# Editing a nanobody against a bacterial ferredoxin domain protein

Our target is a 4Fe-4S ferredoxin iron-sulfur binding domain protein from Synergistota.

Target sequence: MAKGRINVLEEYCKSCGLCVAACPVKVLRISEKINSRGHRPVEQFKEGCIGCAMCATSCPDAAIEVFKVVEG

Starting nanobody, numbered sequentially along the chain: QVQLVESGGGLVQAGGSLRLSCAASGNLADHYVMGWYRQTPGSQRELVATILMRKHGPAGNTNYVDSVKGRFTISGDNAKNTVYLQMSSLKPEDTAVYYCNLAQYDYEYHRLLDYWGQGTQVTVSS

Co-folded model of the target and the binder:
């Protein structure tokens, strides 16, 4: 059950991989897409985001937004 | 290959403090993430704190799980490739095996390289 979700601002991503390393649940990878700046943006490839924001806070390009799923 | 050497841990009374250390050696990238995770029997390993480590420059962003904010502080010594976890105001629920983690991205093979220490027991008595 996912407790969070992310939005990747793909045009900002420069494929540094820091968010992949920082994700404690290991749900991120560098995609095979190519953005308009020539970089491969990060993507979530499996379920399990917990909404911790480690990816967003580790990104030097501010390419990730994180949202917690609120129940109640 | 990366090797992690953990130290610290032990038995402490509630309200007390401990400091964990983890030194990394081997083939380290220019940027890598170190952190501490903890696990109790029957549970998944859970995040405690992470820090961005840089070969050149100061340590970067830190992140904490909510249950330890204000009580635990992670810091890094980039020159020694060493991370520290200062644990204060310890509670019995902090009792767990604490594992050091180092994660770095291998751009040549487009994969996460994820390394773990052997773990150190922290026991907080009530």
């Amino acid at each position: 059950m996912a407790k969070g979700r992310i939005n990747v601002l793909e045009e900002y991503c420069k494929s540094c991989g820091l968010c992949v390393a920082a994700c404690p649940v290991k749900v991120l990878r560098i995609s095979e897409k190519i953005n308009s700046r020539g970089h491969r943006p990060v993507e979530q490839f499996k379920e399990g985001c917990i909404g911790c924001a480690m990816c967003a806070t580790s990104c030097p390009d501010a390419a990730i937004e994180v949202f917690k799923v609120v129940e109640g | 290959q990366v090797q992690l050497v953990e130290s610290g841990g032990g038995l402490v009374q509630a309200g007390g403090s401990l400091r964990l250390s983890c030194a990394a050696s081997g083939n380290l990238a220019d940027h890598y993430v170190m952190g501490w995770y903890r696990q109790t029997p029957g549970s998944q390993r859970e995040l405690v704190a992470t820090i961005l480590m840089r070969k050149h420059g100061p340590a970067g962003n830190t992140n904490y799980v909510d249950s330890v904010k204000g009580r635990f502080t992670i810091s890094g010594d980039n020159a020694k490739n060493t991370v520290y976890l200062q644990m204060s105001s310890l509670k019995p629920e902090d009792t767990a095996v604490y594992y050091c983690n180092l994660a770095q991205y291998d751009y040549e093979y487009h994969r996460l390289l994820d390394y773990w220490g052997q773990g150190t027991q922290v026991t907080v008595s009530s």

Every structure and outcome you will meet here is computed, and none is measured.

## 1. L52W, A103M, Y105F and Y107F

My guess, from the prediction, is that L52W, A103M, Y105F and Y107F together weaken binding greatly. In the starting binder, Leu52 grazes target Leu18, and Ala103 sits against target Ala21. In the binder's CDR3 loop, Tyr105 covers target Gly17, Val20 and Ile30, while Tyr107 rests on target Cys16 and hydrogen-bonds to its backbone. The mutant adds bulk and removes hydroxyls, but with no reliable pose, we cannot say which edit matters.

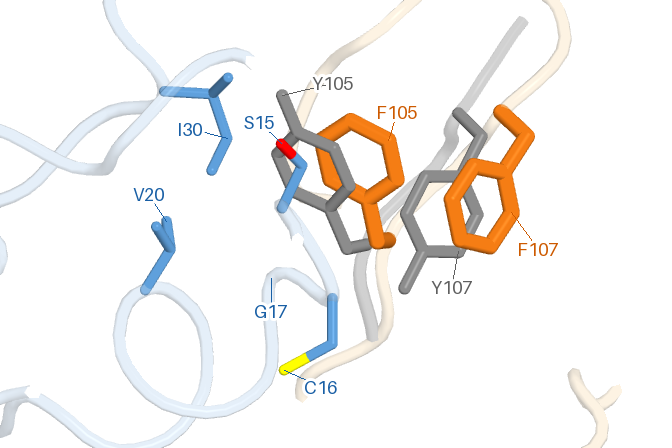
Y105F and Y107F overlaid on the earlier pose near target Cys16, Gly17, Val20 and Ile30, with old side chains gray, new ones orange and target residues blue. The close-ups each come from a single predicted structure, whose polar contacts are dashed; the text counts only contacts that most of the models share.

## 2. V33I, Y105V, Y107P and L112M

After V33I, Y105V, Y107P and L112M, the binder likely binds far more loosely. The starting design is still the current lead, and there Val33 meets target Ala21 and Ala22, while Leu112 lies against target Val20, Ala21 and Lys26. This mutant alters both, removes two aromatic rings and puts a rigid proline into CDR3. Any of these could explain why it finds no convincing placement.

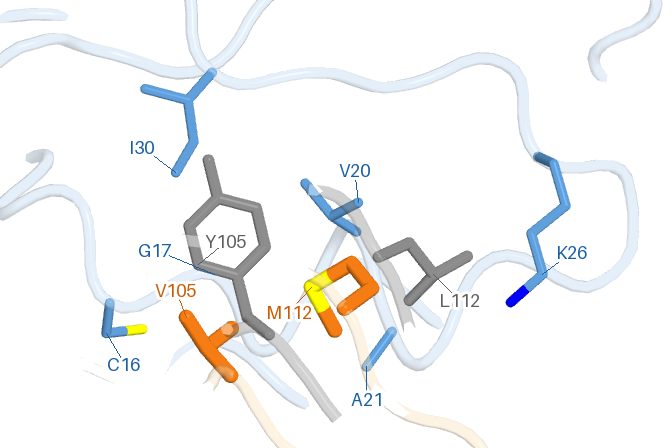
Y105V and L112M beside target Gly17, Val20, Ala21, Lys26 and Ile30.

## 3. Y107W

For Y107W, predicted binding to the target is steady. Tryptophan still rests on target Cys16, but the hydrogen bond to that backbone is gone. Perhaps the bond is worth little, or the broader ring makes up for it. We keep the tyrosine.

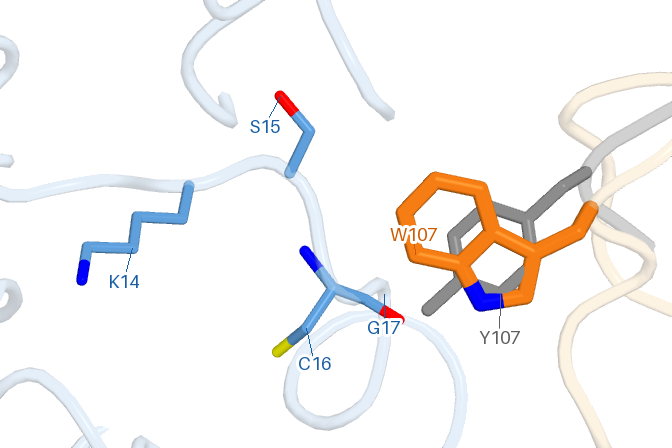
Y107W near target Lys14, Ser15, Cys16 and Gly17.

## 4. V33I, T50L, Y105N and H110E

I expect that V33I, T50L, Y105N and H110E together weaken binding. In the current lead, Thr50 only brushes target Met54, and His110 only brushes target Arg40. You might think glutamate would suit that arginine, but the mutant also enlarges Val33 and puts a small polar group where Tyr105 covers a nonpolar patch. Its pose is uncertain, so these effects stay entangled.

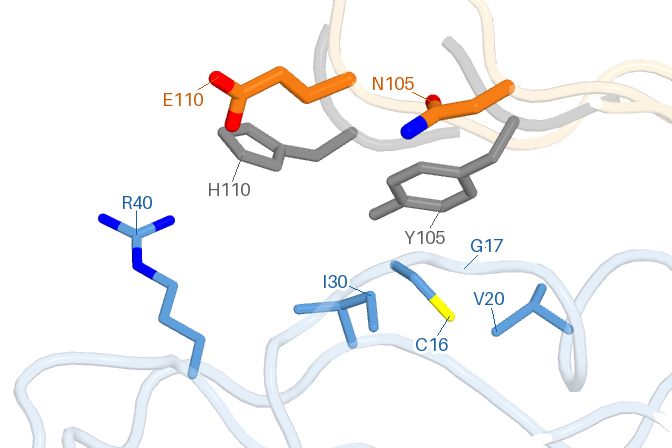
Y105N and H110E overlaid on the earlier pose near target Gly17, Val20, Ile30 and Arg40.

## 5. D114N

After D114N, the binder likely binds more loosely. Asp114, in CDR3, forms a salt bridge with target Lys26. Asparagine has nearly the same shape but no charge, and with it the model cannot settle on a complex. I infer that the charge itself helps hold the binder in place.

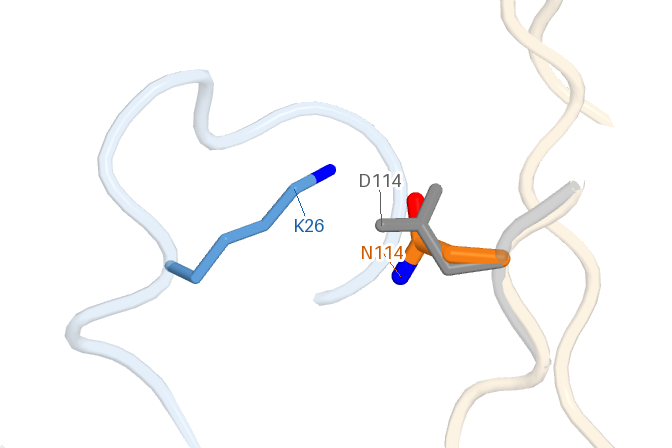
D114N overlaid on the earlier pose beside target Lys26.

## 6. T50I, Y105L, L112A and D114N

For T50I, Y105L, L112A and D114N together, predicted binding is lower. Binder position 50, near target Met54, becomes more hydrophobic, both side chains that cover target Val20 shrink, and the charge facing target Lys26 disappears. We get no dependable pose. D114N is unfavorable on its own, so this tells us little about the other edits.

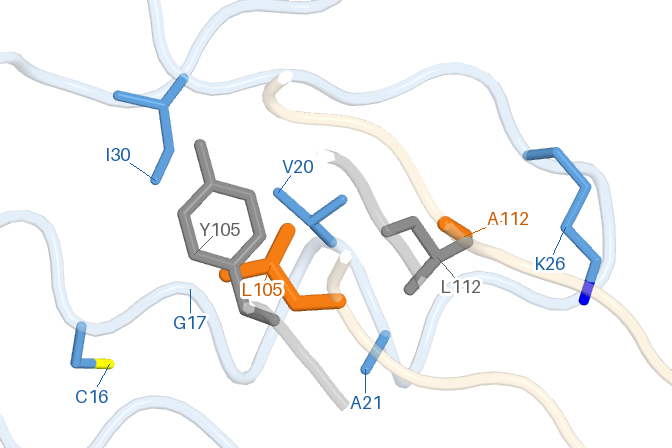
Y105L and L112A near target Gly17, Val20, Ala21, Lys26 and Ile30.

## 7. L52F

My guess, going by the model, is that L52F strengthens binding. In CDR2, Leu52 grazes target Leu18, whereas the phenylalanine lightly touches target Met54 and Ser58. Elsewhere, binder Trp116 comes against target Lys26 as binder Leu112 leaves it. The binder may be seating itself differently, though such light contacts do not really explain the gain. This mutant becomes the current lead.

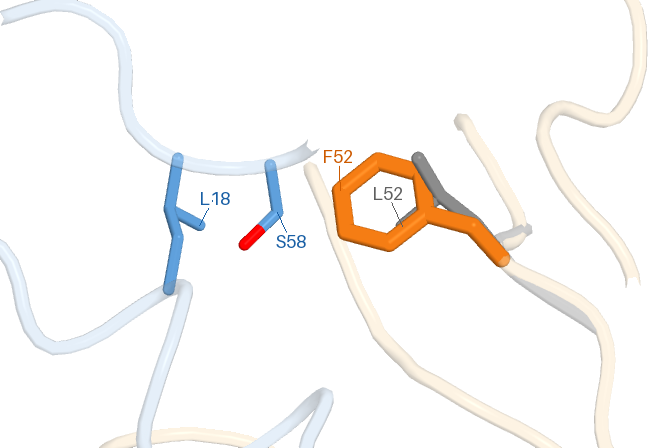
L52F near target Leu18 and Ser58, with the old binder overlaid on the new pose.

## 8. Q104A

After Q104A, the binder likely binds as before. Gln104, in CDR3, makes only glancing contact with target Ala21, and alanine does the same. The long polar side chain seems to contribute little, and the current lead stays as it is.

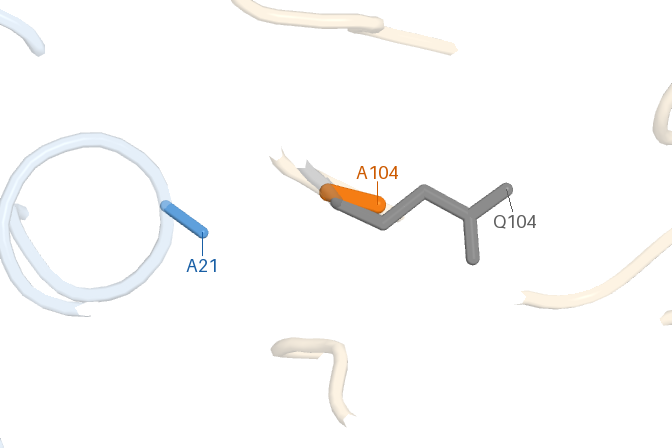
Q104A beside target Ala21.

## 9. V33I, Y105A, L112P and D114R

For V33I, Y105A, L112P and D114R together, predicted binding is much lower. Here we enlarge Val33 against target Ala21 and Ala22, strip away the ring covering target Cys16, Gly17, Val20 and Ile30, and replace Leu112 with proline. We also point a positive charge at target Lys26. No credible complex emerges. Charge repulsion is one plausible cause among several.

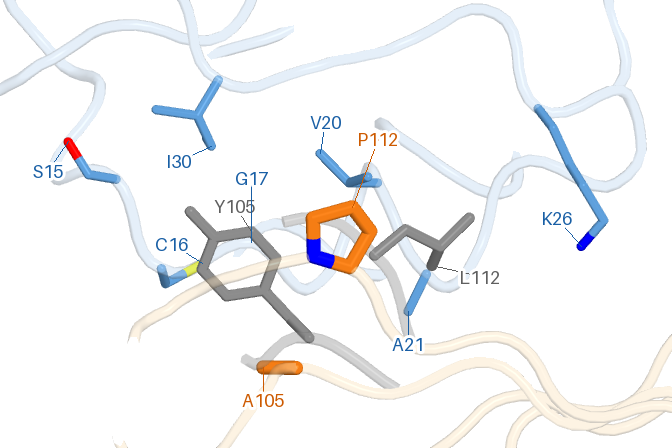
Y105A and L112P overlaid on the earlier pose near target Cys16, Gly17, Val20, Ala21 and Ile30.

## 10. L112M

I expect that L112M weakens binding. In the current lead, Leu112 sits against target Val20 and Ala21. Methionine keeps Val20, but trades Ala21 for Lys26. Both side chains are hydrophobic, so I suspect shape is the issue: branched leucine may fit this surface better than a slender, flexible chain.

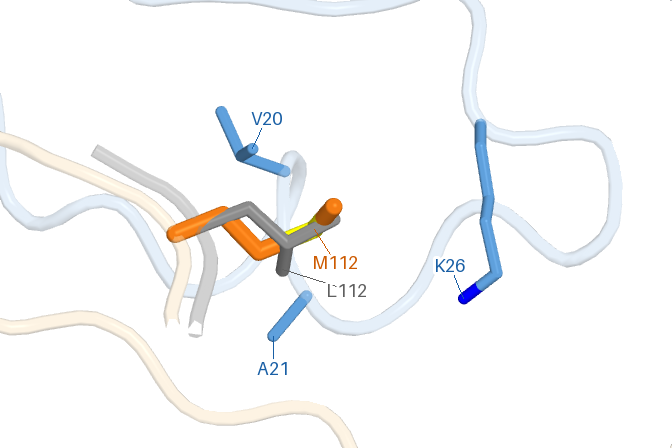
L112M beside target Val20, Ala21 and Lys26.

## 11. D114I

After D114I, the binder likely binds far more loosely. Asp114 both leans on target Lys26 and pairs with its charge. Isoleucine cannot form that salt bridge, and the mutant has no well-defined pose. Together with asparagine, this suggests that neither polarity nor hydrophobic bulk substitutes for the negative charge.

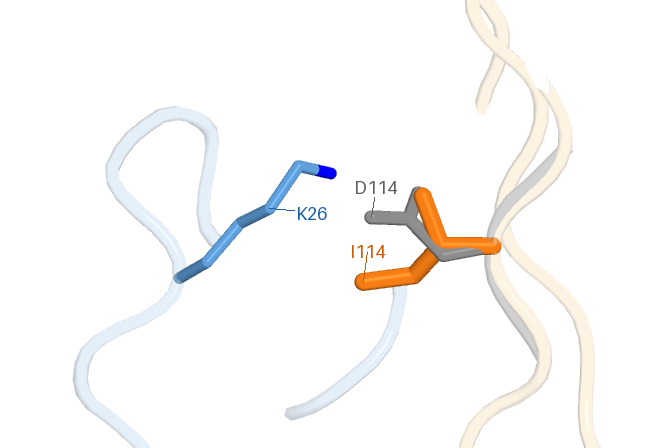
D114I overlaid on the earlier pose beside target Lys26.

## 12. V33G

For V33G, predicted binding to the target is much higher. Val33, in CDR1, presses on target Ala21 and Ala22, while glycine just skims Ala21. But look at the rest of the binder: Phe52 now settles against target Leu18 and Ala22, and Asn61 against target Thr57. In exchange, binder Tyr105 gives up target Cys16, Leu112 gives up target Ala21, and Trp116 gives up target Lys26.

My reading is that valine props the binder away from the target's helix, and removing it lets the phenylalanine move in. That would fit the poor predictions for mutants carrying the larger isoleucine, although they all have other edits. V33G joins L52F in the current lead.

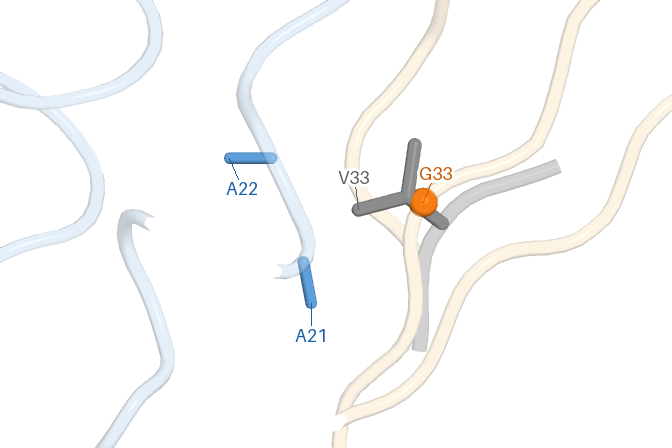
V33G facing target Ala21 and Ala22.

## 13. H31F

My guess from the prediction is that H31F weakens binding. His31, in CDR1, lies against target Leu18, and so does phenylalanine. A more hydrophobic ring would seem a natural partner for leucine, so the contacts leave this result unexplained. We keep the histidine.

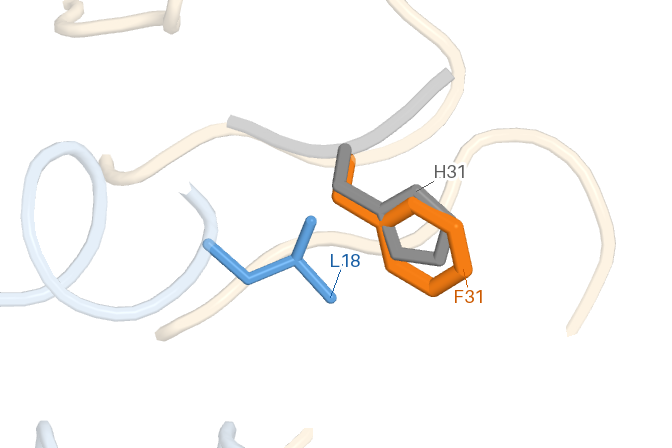
H31F beside target Leu18.

## 14. F52I, Y107R, L112I and D114G

After F52I, Y107R, L112I and D114G, the binder likely binds far more loosely. The mutant gives up the ring on target Leu18, Ala22 and Ser58, along with the tyrosine at target Cys16. It also reshapes the side chain on target Val20 and Lys26 and removes the salt-bridging aspartate. No trustworthy pose results. Earlier single edits make me suspect positions 52 and 114, but nothing here isolates them.

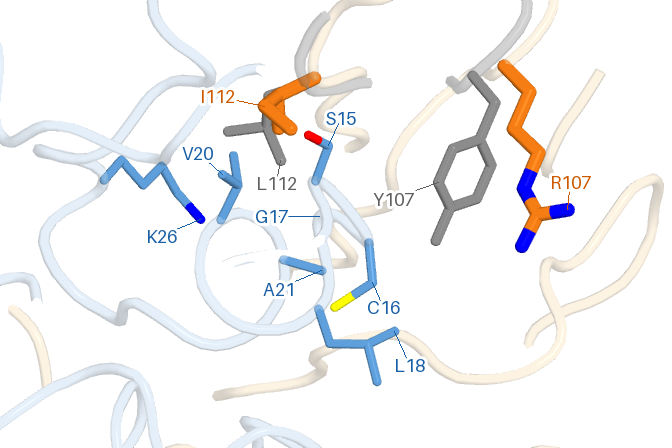
L112I and Y107R overlaid on the earlier pose near target Cys16, Val20, Ala21 and Lys26.

## 15. Q104G

For Q104G, predicted binding is much lower. Gln104 hardly reaches target Ala21, yet with glycine the binder has no clear placement, so lost contact is a poor explanation. Recall that alanine is tolerated here, in an earlier lead. I infer that glycine makes the backbone too flexible, unsettling the loop that presents Tyr105.

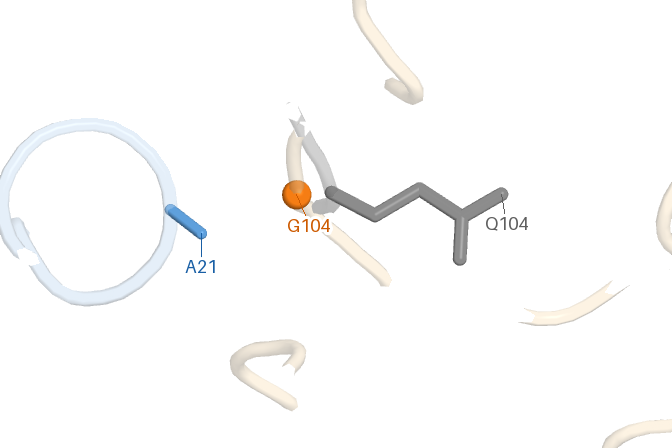
Q104G overlaid on the earlier pose beside target Ala21.

## 16. A103E

I expect that A103E weakens binding greatly. In the current lead, binder Ala103 lightly touches target Ala21 and Lys26. Despite that nearby positive charge, glutamate yields no reliable complex. The space may be too tight for a long side chain, and burying a charge is costly. Crowding would also fit the first mutant, where methionine occupies this position alongside other edits.

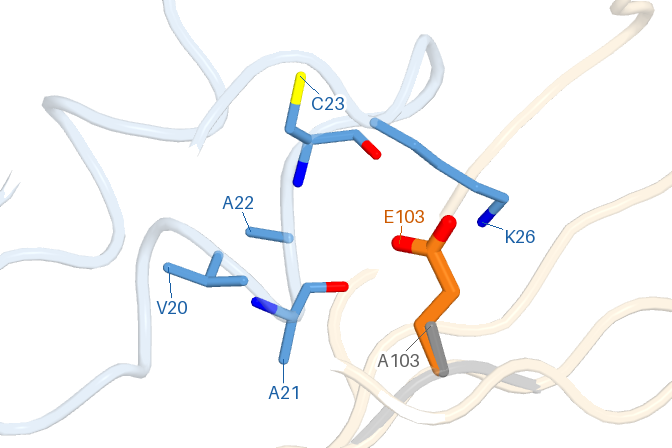
A103E overlaid on the earlier pose near target Val20, Ala21, Ala22, Cys23 and Lys26.

## 17. I51V

After I51V, the binder likely binds as before. Ile51, in CDR2, just brushes target Met54, as does valine. Trimming one carbon from such a marginal contact seems to matter little, and we keep the isoleucine.

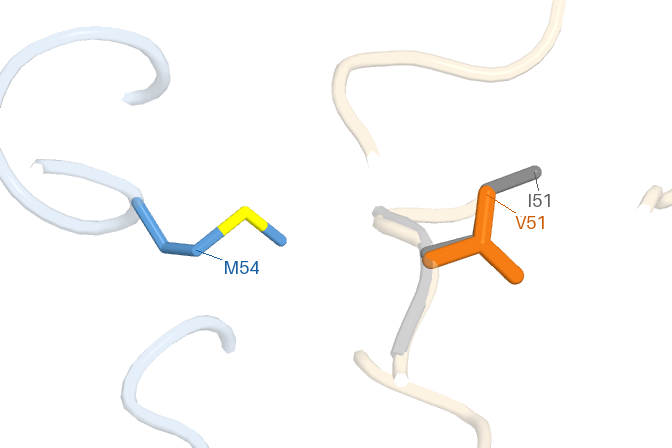
I51V near target Met54.

## 18. D30N, Y105F, Y107R and E108D

For D30N, Y105F, Y107R and E108D together, predicted binding is higher. Binder positions 30 and 108 have no lasting contact with the target, before or after. Phe105 keeps target Gly17, Val20 and Ile30 and adds Cys16, while Arg107 lets go of both the packing and the hydrogen bond that tyrosine makes at Cys16.

Phenylalanine may suit this nonpolar patch, but no edit can take the credit alone. Notice that Y105F and Y107R each also appear in a much less favorable mutant, so the accompanying edits matter. All four edits are carried forward.

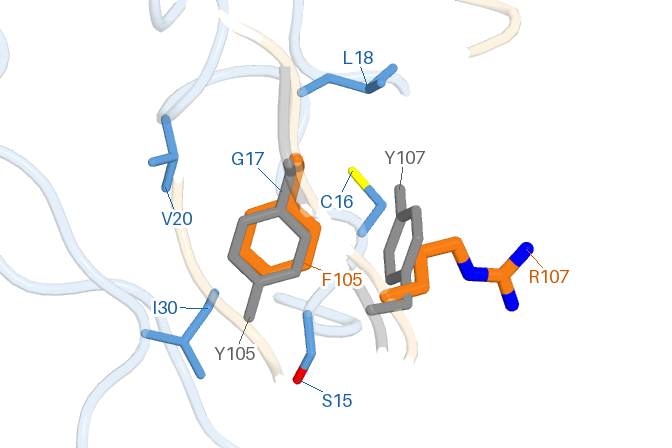
Y105F and Y107R near target Cys16, Gly17, Val20 and Ile30.

## What this target wants from a binder

The best design overall carries D30N, V33G, L52F, Y105F, Y107R and E108D. It is predicted to bind far better than the start, with a confidently modelled interface.

Final sequence: QVQLVESGGGLVQAGGSLRLSCAASGNLANHYGMGWYRQTPGSQRELVATIFMRKHGPAGNTNYVDSVKGRFTISGDNAKNTVYLQMSSLKPEDTAVYYCNLAQFDRDYHRLLDYWGQGTQVTVSS

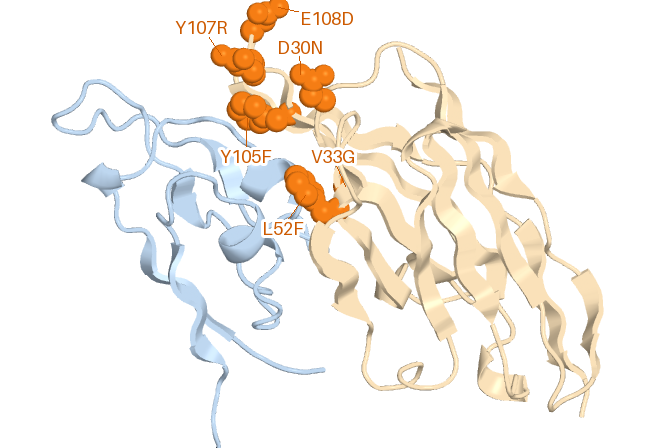
The whole final complex, with the target pale blue, the binder pale orange and side chains that differ from the start as orange spheres.

The predictions favor hydrophobic cover around the target's Leu18 to Ala22 helix. On the binder, that means phenylalanine at 52 against target Leu18, Ala22 and Ser58, and leucine at 112 against target Val20 and Lys26. An aromatic ring at 105, over target Cys16, Gly17, Val20 and Ile30, persists in every lead. Opposite target Ala21, room seems to matter most, with glycine favored at 33 and alanine at 103. Histidine is preferred to phenylalanine at 31.

They also favor a negative charge at binder position 114 to pair with target Lys26, which binder Asn101 hydrogen-bonds as well. The remaining contacts come from unchanged binder residues. Tyr37 hydrogen-bonds to the backbone of target Pro24, with Leu47 and Thr50 against that proline. Asn61 hydrogen-bonds to target Thr57, and Asn63 rests on target Cys52 and Met54.

Binder positions 51 and 107 look more forgiving, and the hydrogen bond from 107 appears dispensable. What the predictions tell us to avoid is losing the charge at 114, crowding 33 or 103, putting methionine at 112, or loosening CDR3 with glycine at 104.